Target, the REDY-like protein HapK from Atribacterota: MKQMQVIINLFNLKPGADAEEFKKWSKKVDQRTAPSQKGVYSLKVVELKKNDKGVNYQFAEIIKVLSNEAWEEALKTDEMIEVVKQWGKWGDSSSLVSWYGDLF

Starting binder, a nanobody: QVQLQESGGGLVQAGSSLRLACAATGSISNIVVMGWYRQAPGKQRGMVAIILSPGLTKYADSVKGRFTISRDNAKNTVYLQMNSLKPEDTATYYCHARQILIDGNTAEELEYWGQGTQVTVSS

The two are predicted to dock like this:
Amino acid sequence: MKQMQVIINLFNLKPGADAEEFKKWSKKVDQRTAPSQKGVYSLKVVELKKNDKGVNYQFAEIIKVLSNEAWEEALKTDEMIEVVKQWGKWGDSSSLVSWYGDLF
Amino acid sequence: QVQLQESGGGLVQAGSSLRLACAATGSISNIVVMGWYRQAPGKQRGMVAIILSPGLTKYADSVKGRFTISRDNAKNTVYLQMNSLKPEDTATYYCHARQILIDGNTAEELEYWGQGTQVTVSS
Repeated sequence: MKQMQVIINLFNLKPGADAEEFKKWSKKVDQRTAPSQKGVYSLKVVELKKNDKGVNYQFAEIIKVLSNEAWEEALKTDEMIEVVKQWGKWGDSSSLVSWYGDLF
Repeated sequence: QVQLQESGGGLVQAGSSLRLACAATGSISNIVVMGWYRQAPGKQRGMVAIILSPGLTKYADSVKGRFTISRDNAKNTVYLQMNSLKPEDTATYYCHARQILIDGNTAEELEYWGQGTQVTVSS
């Protein structure tokens, strides 16, 4: 068993995008395709609810991986390139903020 | 542990069809990829077809349009329908599965292979 790293992505959808359509696609396609890649263990997406004010993100994407390098290699595969392209139907790429770190 | 059992191989003439099946048993949760690889004598084992997620499949160029991979999730079984077989398709065909085990903050990738089933295509 190896310690995981986590990618955290925050993003919004494009104005007028259908959030229910996005969520269905995310569960069926994105969340299943990502863990098919070497070094990618899970991808889950959280619809952010207001618990406090001042945060302007609709979604958090939590990706458990072997390492940030494994995630970068996964993103280069034909499968993930297609998934990212499809994500772009709804996702506002200019809103995307990304971190990675170690689980402890 | 996951056990993979292949079936459906054999000796056929060129132009014939075969259907391979691979049943996964044991601790089968979180099997994220299943597929078929093949190895001819003197060659490296190569991907034939894999199913990555519902509706997402990948094929070797040499088999596109002739082979179809499918998965029956209720039976944890993957199939390879092989049509228009050629002598070049002669190989041992291996079922493959990739599983992810997560325990707290740690994970492990495990790969499983079947024992292989021979497909021989005569001219």

Residues are numbered sequentially along each chain, not by an antibody scheme. All structures were computed and all effects on binding were predicted from them, with nothing measured.

The site had two main parts. The binder's CDR1 and CDR2 faced a helical patch of the target around Arg32, Thr33, Pro35, Ser36 and Glu79. CDR3 ran past the target's Gln37–Gly39 loop and Tyr41 to its chain ends, Met1–Met4 and Leu103–Phe104.

## Variant 1

Ser53→Asp and Lys58→Arg in CDR2, with Asp103→Ser in CDR3, left predicted affinity about the same. Asp53 formed a salt bridge with target Arg32, while Arg58 lost the lysine's bridge to target Glu79, so gain and loss may have cancelled. Position 103 only grazed target Met1 either way. The starting design remained the running best.

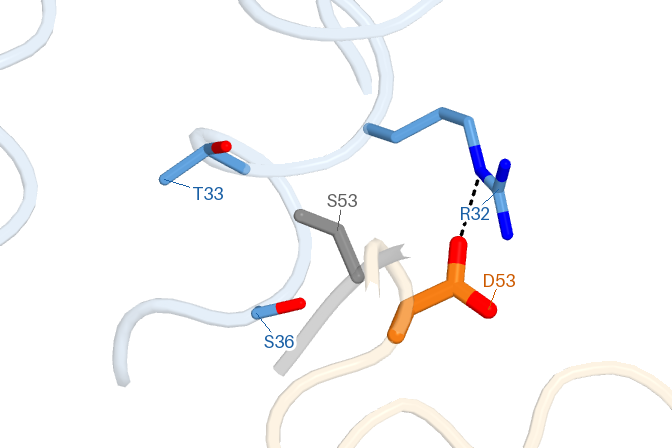
Ser53→Asp beside target Arg32, Thr33 and Ser36, with the old side chain gray, the new one orange and target residues blue. These views use one predicted model apiece and draw its polar contacts as dashes; the text counts only contacts that most of the models share.

## Variant 2

Val32→Gly in CDR1, Pro54→Asn in CDR2 and Asn105→Gly in CDR3 ranked lower and were dropped. The original residues had met target Pro35 and Ser36, Arg32, and Met4, Leu103 and Phe104, respectively. The variant could not be placed reliably. The glycines may have cost contact surface and loosened the loops, but no change was isolated.

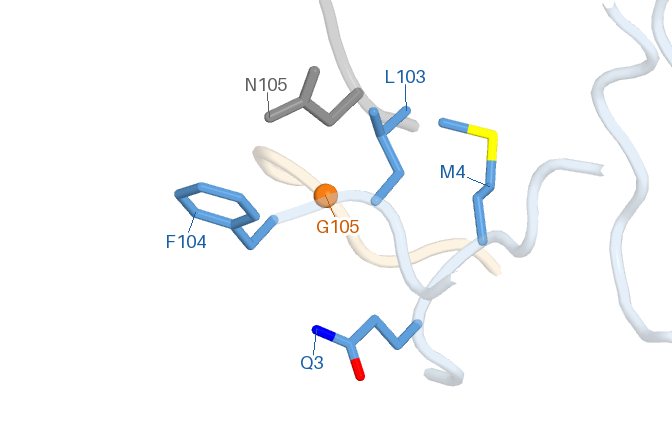
Asn105→Gly near target Gln3, Met4, Leu103 and Phe104.

## Variant 3

Leu56→Pro in CDR2, with Ile100→Gln and Ala107→Ser in CDR3, was predicted to impair binding. Leu56 had rested against target Thr33 and Glu79, and both CDR3 residues against target Tyr41. No dependable pose emerged, so a proline-distorted loop and unwelcome polarity beside the tyrosine ring were only possible explanations.

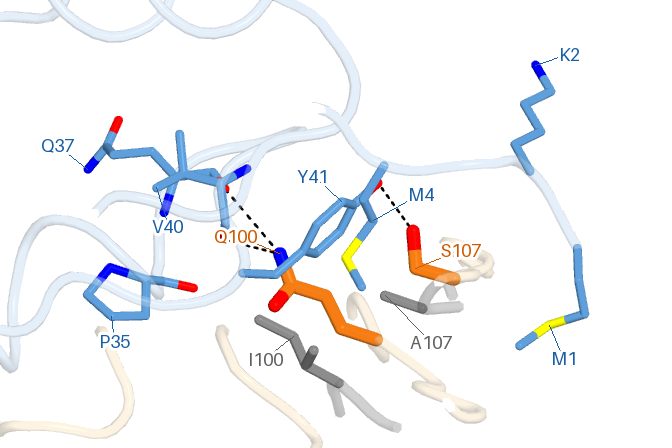
Ala107→Ser and Ile100→Gln with target Lys2, Met4, Pro35 and Tyr41.

## Variant 4

With Arg98→Glu and Glu109→Met in CDR3, predicted affinity fell. Arg98 had hydrogen-bonded to the target backbone at Pro35, Ser36 and Gln37, and Glu109 at Gly39. Glutamate cannot donate to backbone carbonyls as arginine does, and methionine is a poor hydrogen-bond partner. Those bonds were plausibly lost, though the new pose was uncertain.

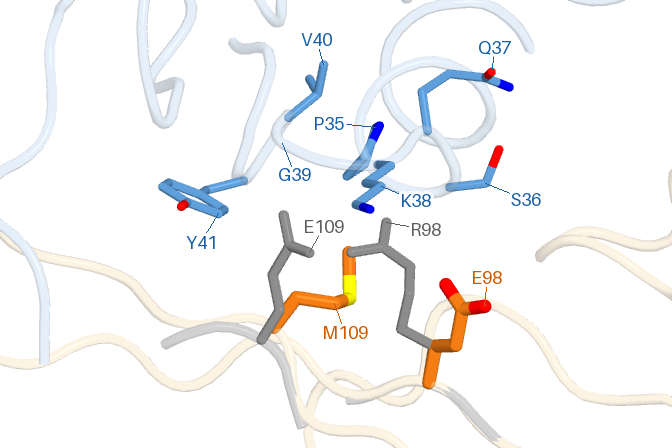
Glu109→Met and Arg98→Glu, laid onto the earlier design's pose, beside target Pro35 through Tyr41.

## Variant 5

Leu52→Lys alone, in CDR2, ranked lower than the starting design. The leucine had lain against target Ser36 and Glu79. A lysine could in principle pair with that glutamate, but the modelled complex was too uncertain to show such a pair or explain the result.

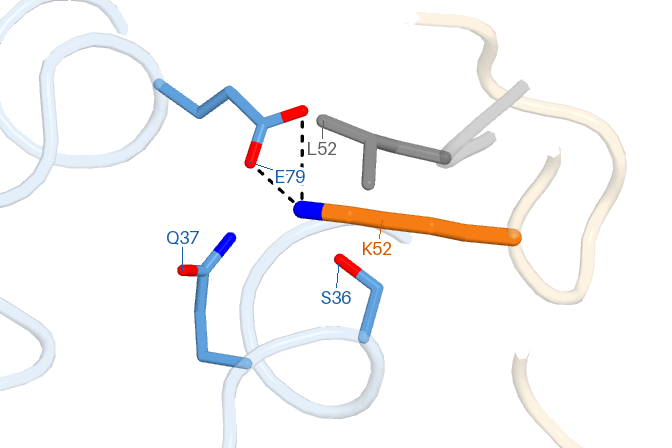
Leu52→Lys near target Ser36, Gln37 and Glu79.

## Variant 6

Leu56→Phe in CDR2 raised predicted affinity and gave a new running best. Where leucine had reached target Thr33 and Glu79, the ring also met Val29, Glu82 and Val83. The gain probably came from covering more of the helical patch, including its nonpolar valines.

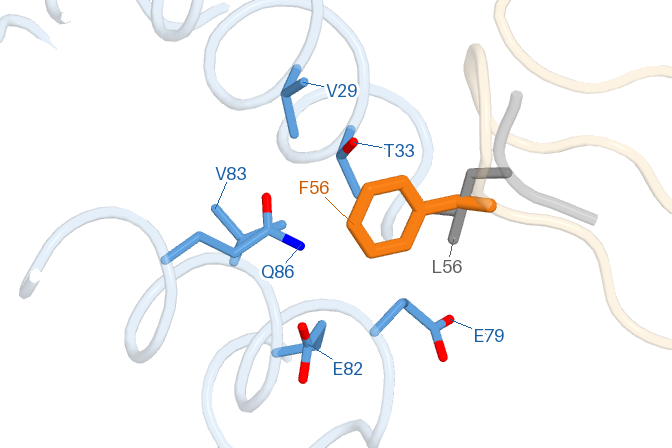
Leu56→Phe among target Val29, Thr33, Glu79, Glu82 and Val83.

## Variant 7

Pro54→Asn, made on the Phe56 design, ranked far lower. The proline had only brushed target Lys28 and Arg32, and the variant had no trustworthy pose, so contacts did not explain the size of the drop. Proline's rigidity may have supported CDR2 in this background.

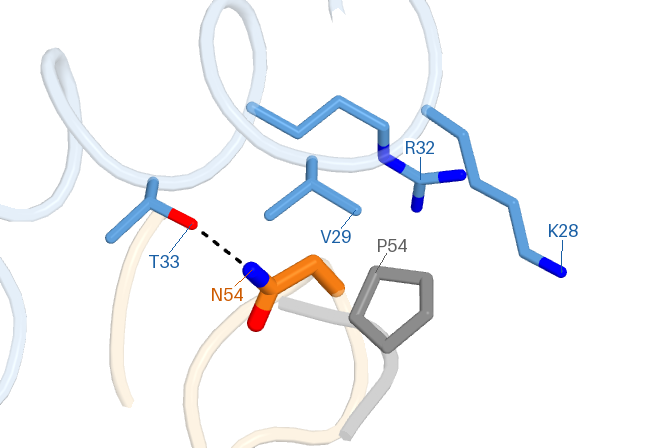
Pro54→Asn beside target Lys28, Val29, Arg32 and Thr33.

## Variant 8

After Val33→Asn in CDR1 and Ile102→Leu in CDR3, predicted affinity fell sharply. Val33 had sat against target Ser36, while Ile102 had skimmed target Met1, Met4 and Tyr41. Both changes removed β-branched residues that may have shaped the loops, but without a reliable complex the cause stayed open.

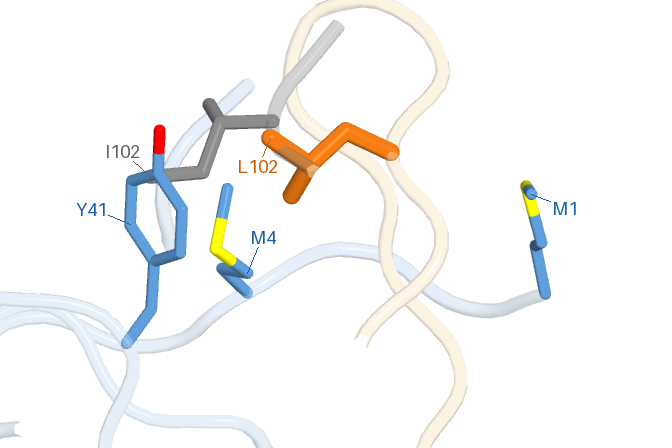
Ile102→Leu with target Met1, Met4 and Tyr41.

## Variant 9

Asn105→Ile in CDR3 ranked level with the running best, which stayed as it was. Isoleucine kept the backbone hydrogen bond to target Met4 and the contact with Leu103 and Phe104. It gave up a hydrogen bond to the target's Phe104 backbone and added contact with Gln3, apparently an even trade.

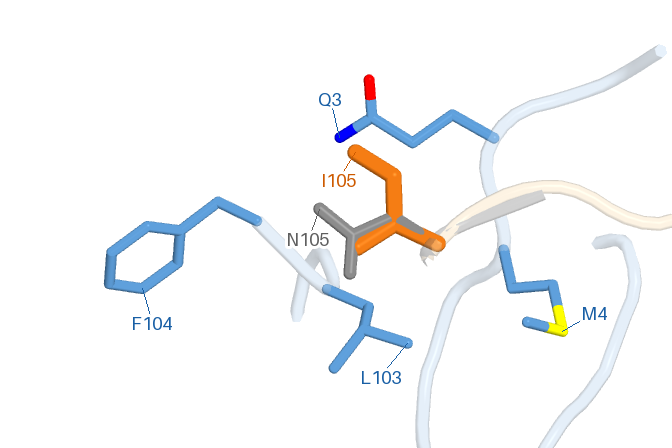
Asn105→Ile beside target Gln3, Met4, Leu103 and Phe104.

## Variant 10

Leu52→Val, Asp103→Phe and Asn105→Gly together were predicted to impair binding severely. Leu52 had contacted target Ser36 and Glu79, Asp103 had hardly reached target Met1, and Asn105 had linked the target's two chain ends. No convincing pose was found. Glycine at 105 may have loosened CDR3, as in variant 2, but it was not tested alone.

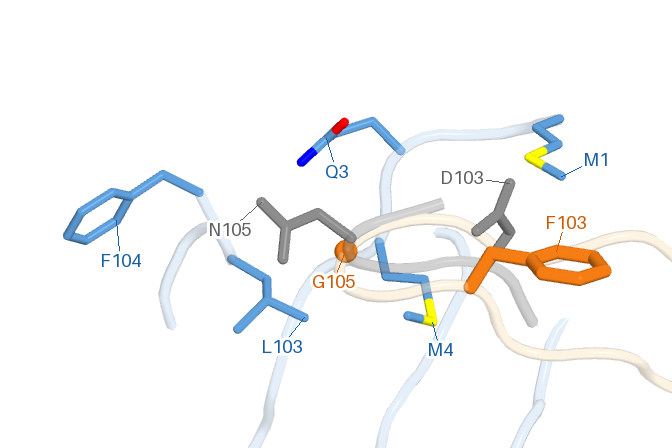
Asn105→Gly and Asp103→Phe near target Met1, Met4, Leu103 and Phe104.

## Variant 11

Asn105→Ile with Thr106→Tyr was predicted to improve binding, and both changes joined Phe56 in the running best. Ile105 behaved as in variant 9, and Tyr106 lay along target Met1, Lys2 and Gln3, as threonine had. Binder Pro54 and Asp103 also settled against target Arg32 and Met1, respectively. Since Ile105 alone had been neutral, tyrosine probably made the difference, perhaps by covering the same residues more fully.

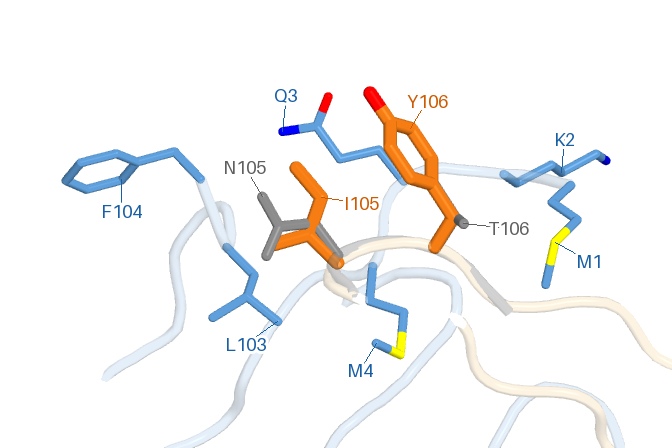
Asn105→Ile and Thr106→Tyr with target Met1 through Met4, Leu103 and Phe104.

## Variant 12

Leu52→Lys, with Ile100→Ala and Leu101→Val in CDR3, ranked lower. Lys52 added a salt bridge to target Glu79 and a hydrogen bond to Gln37, and Val101 met target Met1 more firmly. However, Ala100 kept target Tyr41 while losing Pro35, and binder Val32 and Val33 came away from the target's Pro35–Ser36 patch. These losses may have outweighed the gains.

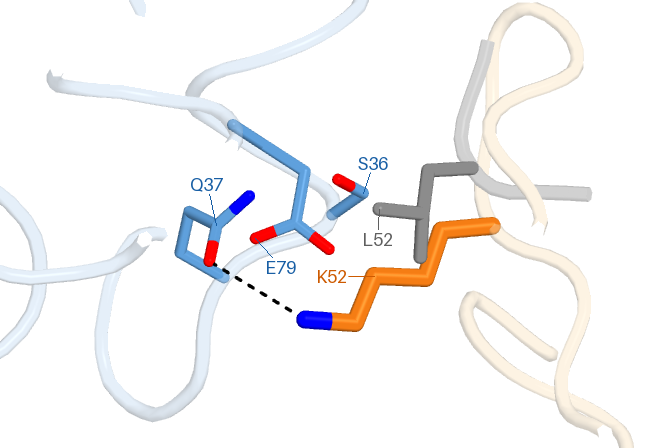
Leu52→Lys beside target Ser36, Gln37 and Glu79.

## Variant 13

With Leu52→Lys, Pro54→Asn and Ile100→Ala, predicted affinity rose, and all three entered the running best. Lys52 formed a salt bridge with target Glu79 and a hydrogen bond to Ser36. Asn54 replaced proline's nonpolar contact with hydrogen bonding to target Arg32. Ala100 kept target Tyr41, which binder Ile102 now also met, although CDR1 lost some contact.

Lys52 and Asn54 had each ranked lower alone in earlier backgrounds, and this variant differed from variant 12 only in having Asn54 and retaining Leu101. The changes therefore seemed to depend on their context. Removing the proline may have let CDR2 accommodate the lysine.

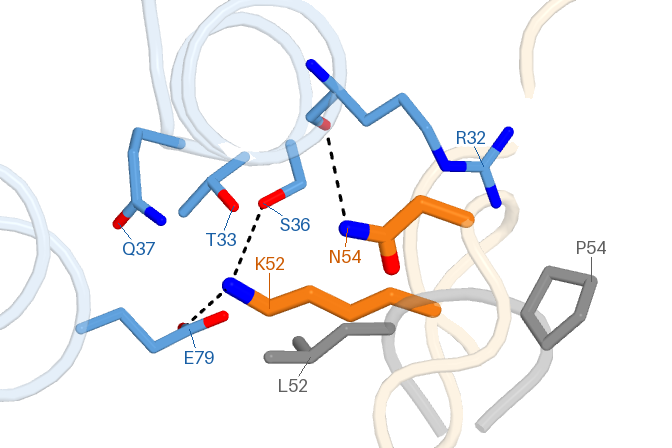
Leu52→Lys and Pro54→Asn near target Arg32, Ser36 and Glu79, with the old binder laid onto the new pose.

## Variant 14

Tyr106→Ala lowered predicted affinity. Alanine still touched target Met1 but no longer reached Lys2 or Gln3. This single change supported the idea that a large side chain here helped by covering the target's N-terminus.

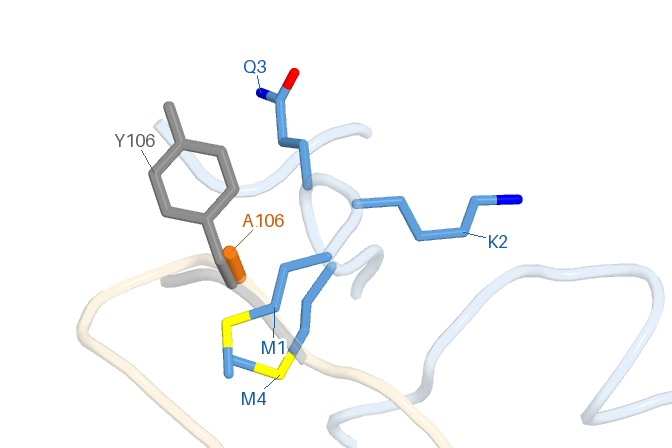
Tyr106→Ala alongside target Met1 through Met4.

## Variant 15

Phe56→Leu with Tyr106→Ile ranked far below the running best. Phe56 had by now rested only on target Glu79, and leucine held no consistent contact. Ile106 kept target Met1 and Lys2 but lost Gln3, and binder Asp103 slipped off Met1. Both rings probably mattered, in line with variants 6 and 14, though their shares could not be separated.

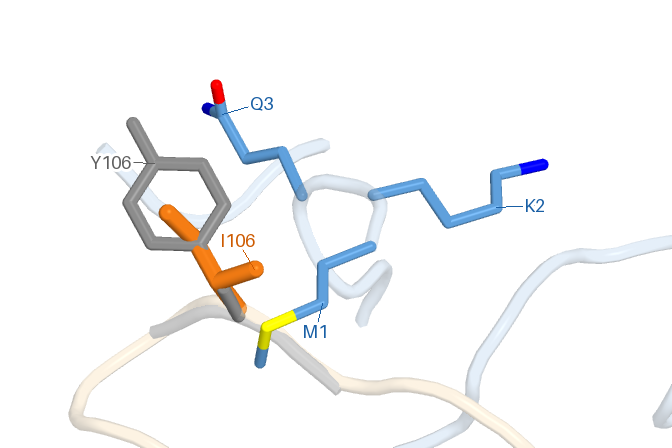
Tyr106→Ile with target Met1, Lys2 and Gln3.

## Variant 16

Ala100→Phe and Ile105→Phe brought a large fall in predicted affinity. Phe100 reached beyond target Tyr41 to Gly39, Val40 and Leu66, while Phe105 kept the backbone bond to target Met4 but lost Gln3. Binder Val32, Ala107 and Glu109 lost their packing against target Ser36, Tyr41 and Gly39, respectively. The added bulk may have displaced well-seated neighbours.

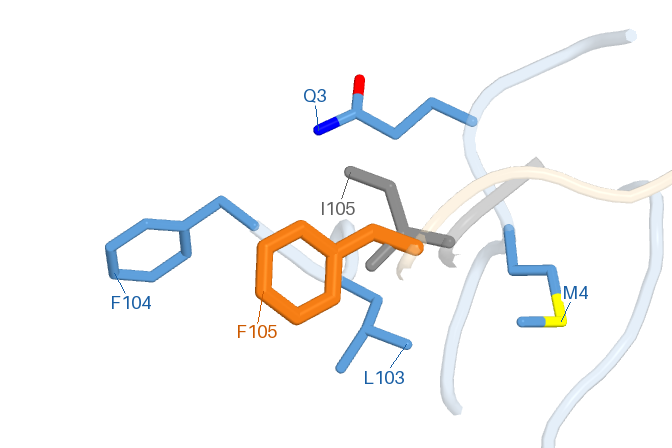
Ile105→Phe among target Gln3, Met4, Leu103 and Phe104.

## Variant 17

Val32→Leu, Ala100→Val and Tyr106→Ser were predicted to impair binding greatly. Leu32 left target Ser36 and only grazed Pro35. Val100 still met target Tyr41, but binder Ile102 no longer did, and Ser106 reached only target Met1. A new hydrogen bond from binder Asn54 to target Glu79 apparently did not compensate. Losing the tyrosine probably contributed, as in variant 14.

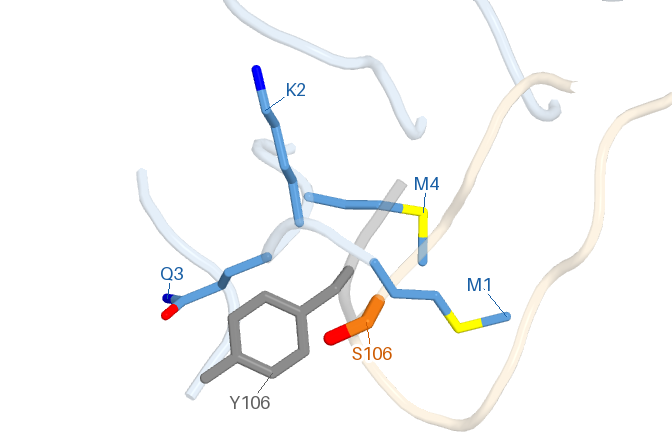
Tyr106→Ser beside target Met1 through Met4.

## The resulting design

The overall best was variant 13: QVQLQESGGGLVQAGSSLRLACAATGSISNIVVMGWYRQAPGKQRGMVAIIKSNGFTKYADSVKGRFTISRDNAKNTVYLQMNSLKPEDTATYYCHARQALIDGIYAEELEYWGQGTQVTVSS

It carried Leu52→Lys, Pro54→Asn, Leu56→Phe, Ile100→Ala, Asn105→Ile and Thr106→Tyr. It ranked far higher than the start, and its interface was predicted with confidence.

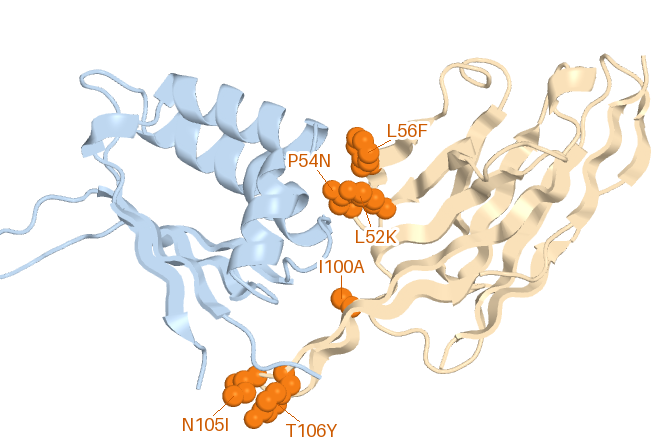
The whole final complex, with the target pale blue, the binder pale orange and side chains that differ from the start as orange spheres.

## What the predictions favored

The clearest preference was for aromatic side chains at two binder positions: Phe56 on the target's helical patch near Glu79, and Tyr106 along its Met1–Gln3. Beside the tyrosine, binder positions 105 and 107 paired backbone to backbone with target Met4 and Lys2. Asparagine and isoleucine both served at 105, and alanine stayed at 107.

Polar contacts held the middle of the modelled site. Binder Arg98 and Glu109 bonded to the target backbone at Ser36 and Gly39, and binder Glu111 paired with target Lys38. Lys52, facing target Glu79, and Asn54, facing target Arg32, were favored only as a set with the small Ala100, so the three are best carried together.

The predictions argued against smaller side chains at binder positions 56 and 106, and against introducing Lys52 or Asn54 alone. On the weaker evidence of combined changes, they also disfavored glycine at 105, phenylalanines at 100 and 105, and replacing Val32, Val33, Arg98 or Glu109. A new contact was a poor guide when neighbouring contacts were lost along with it.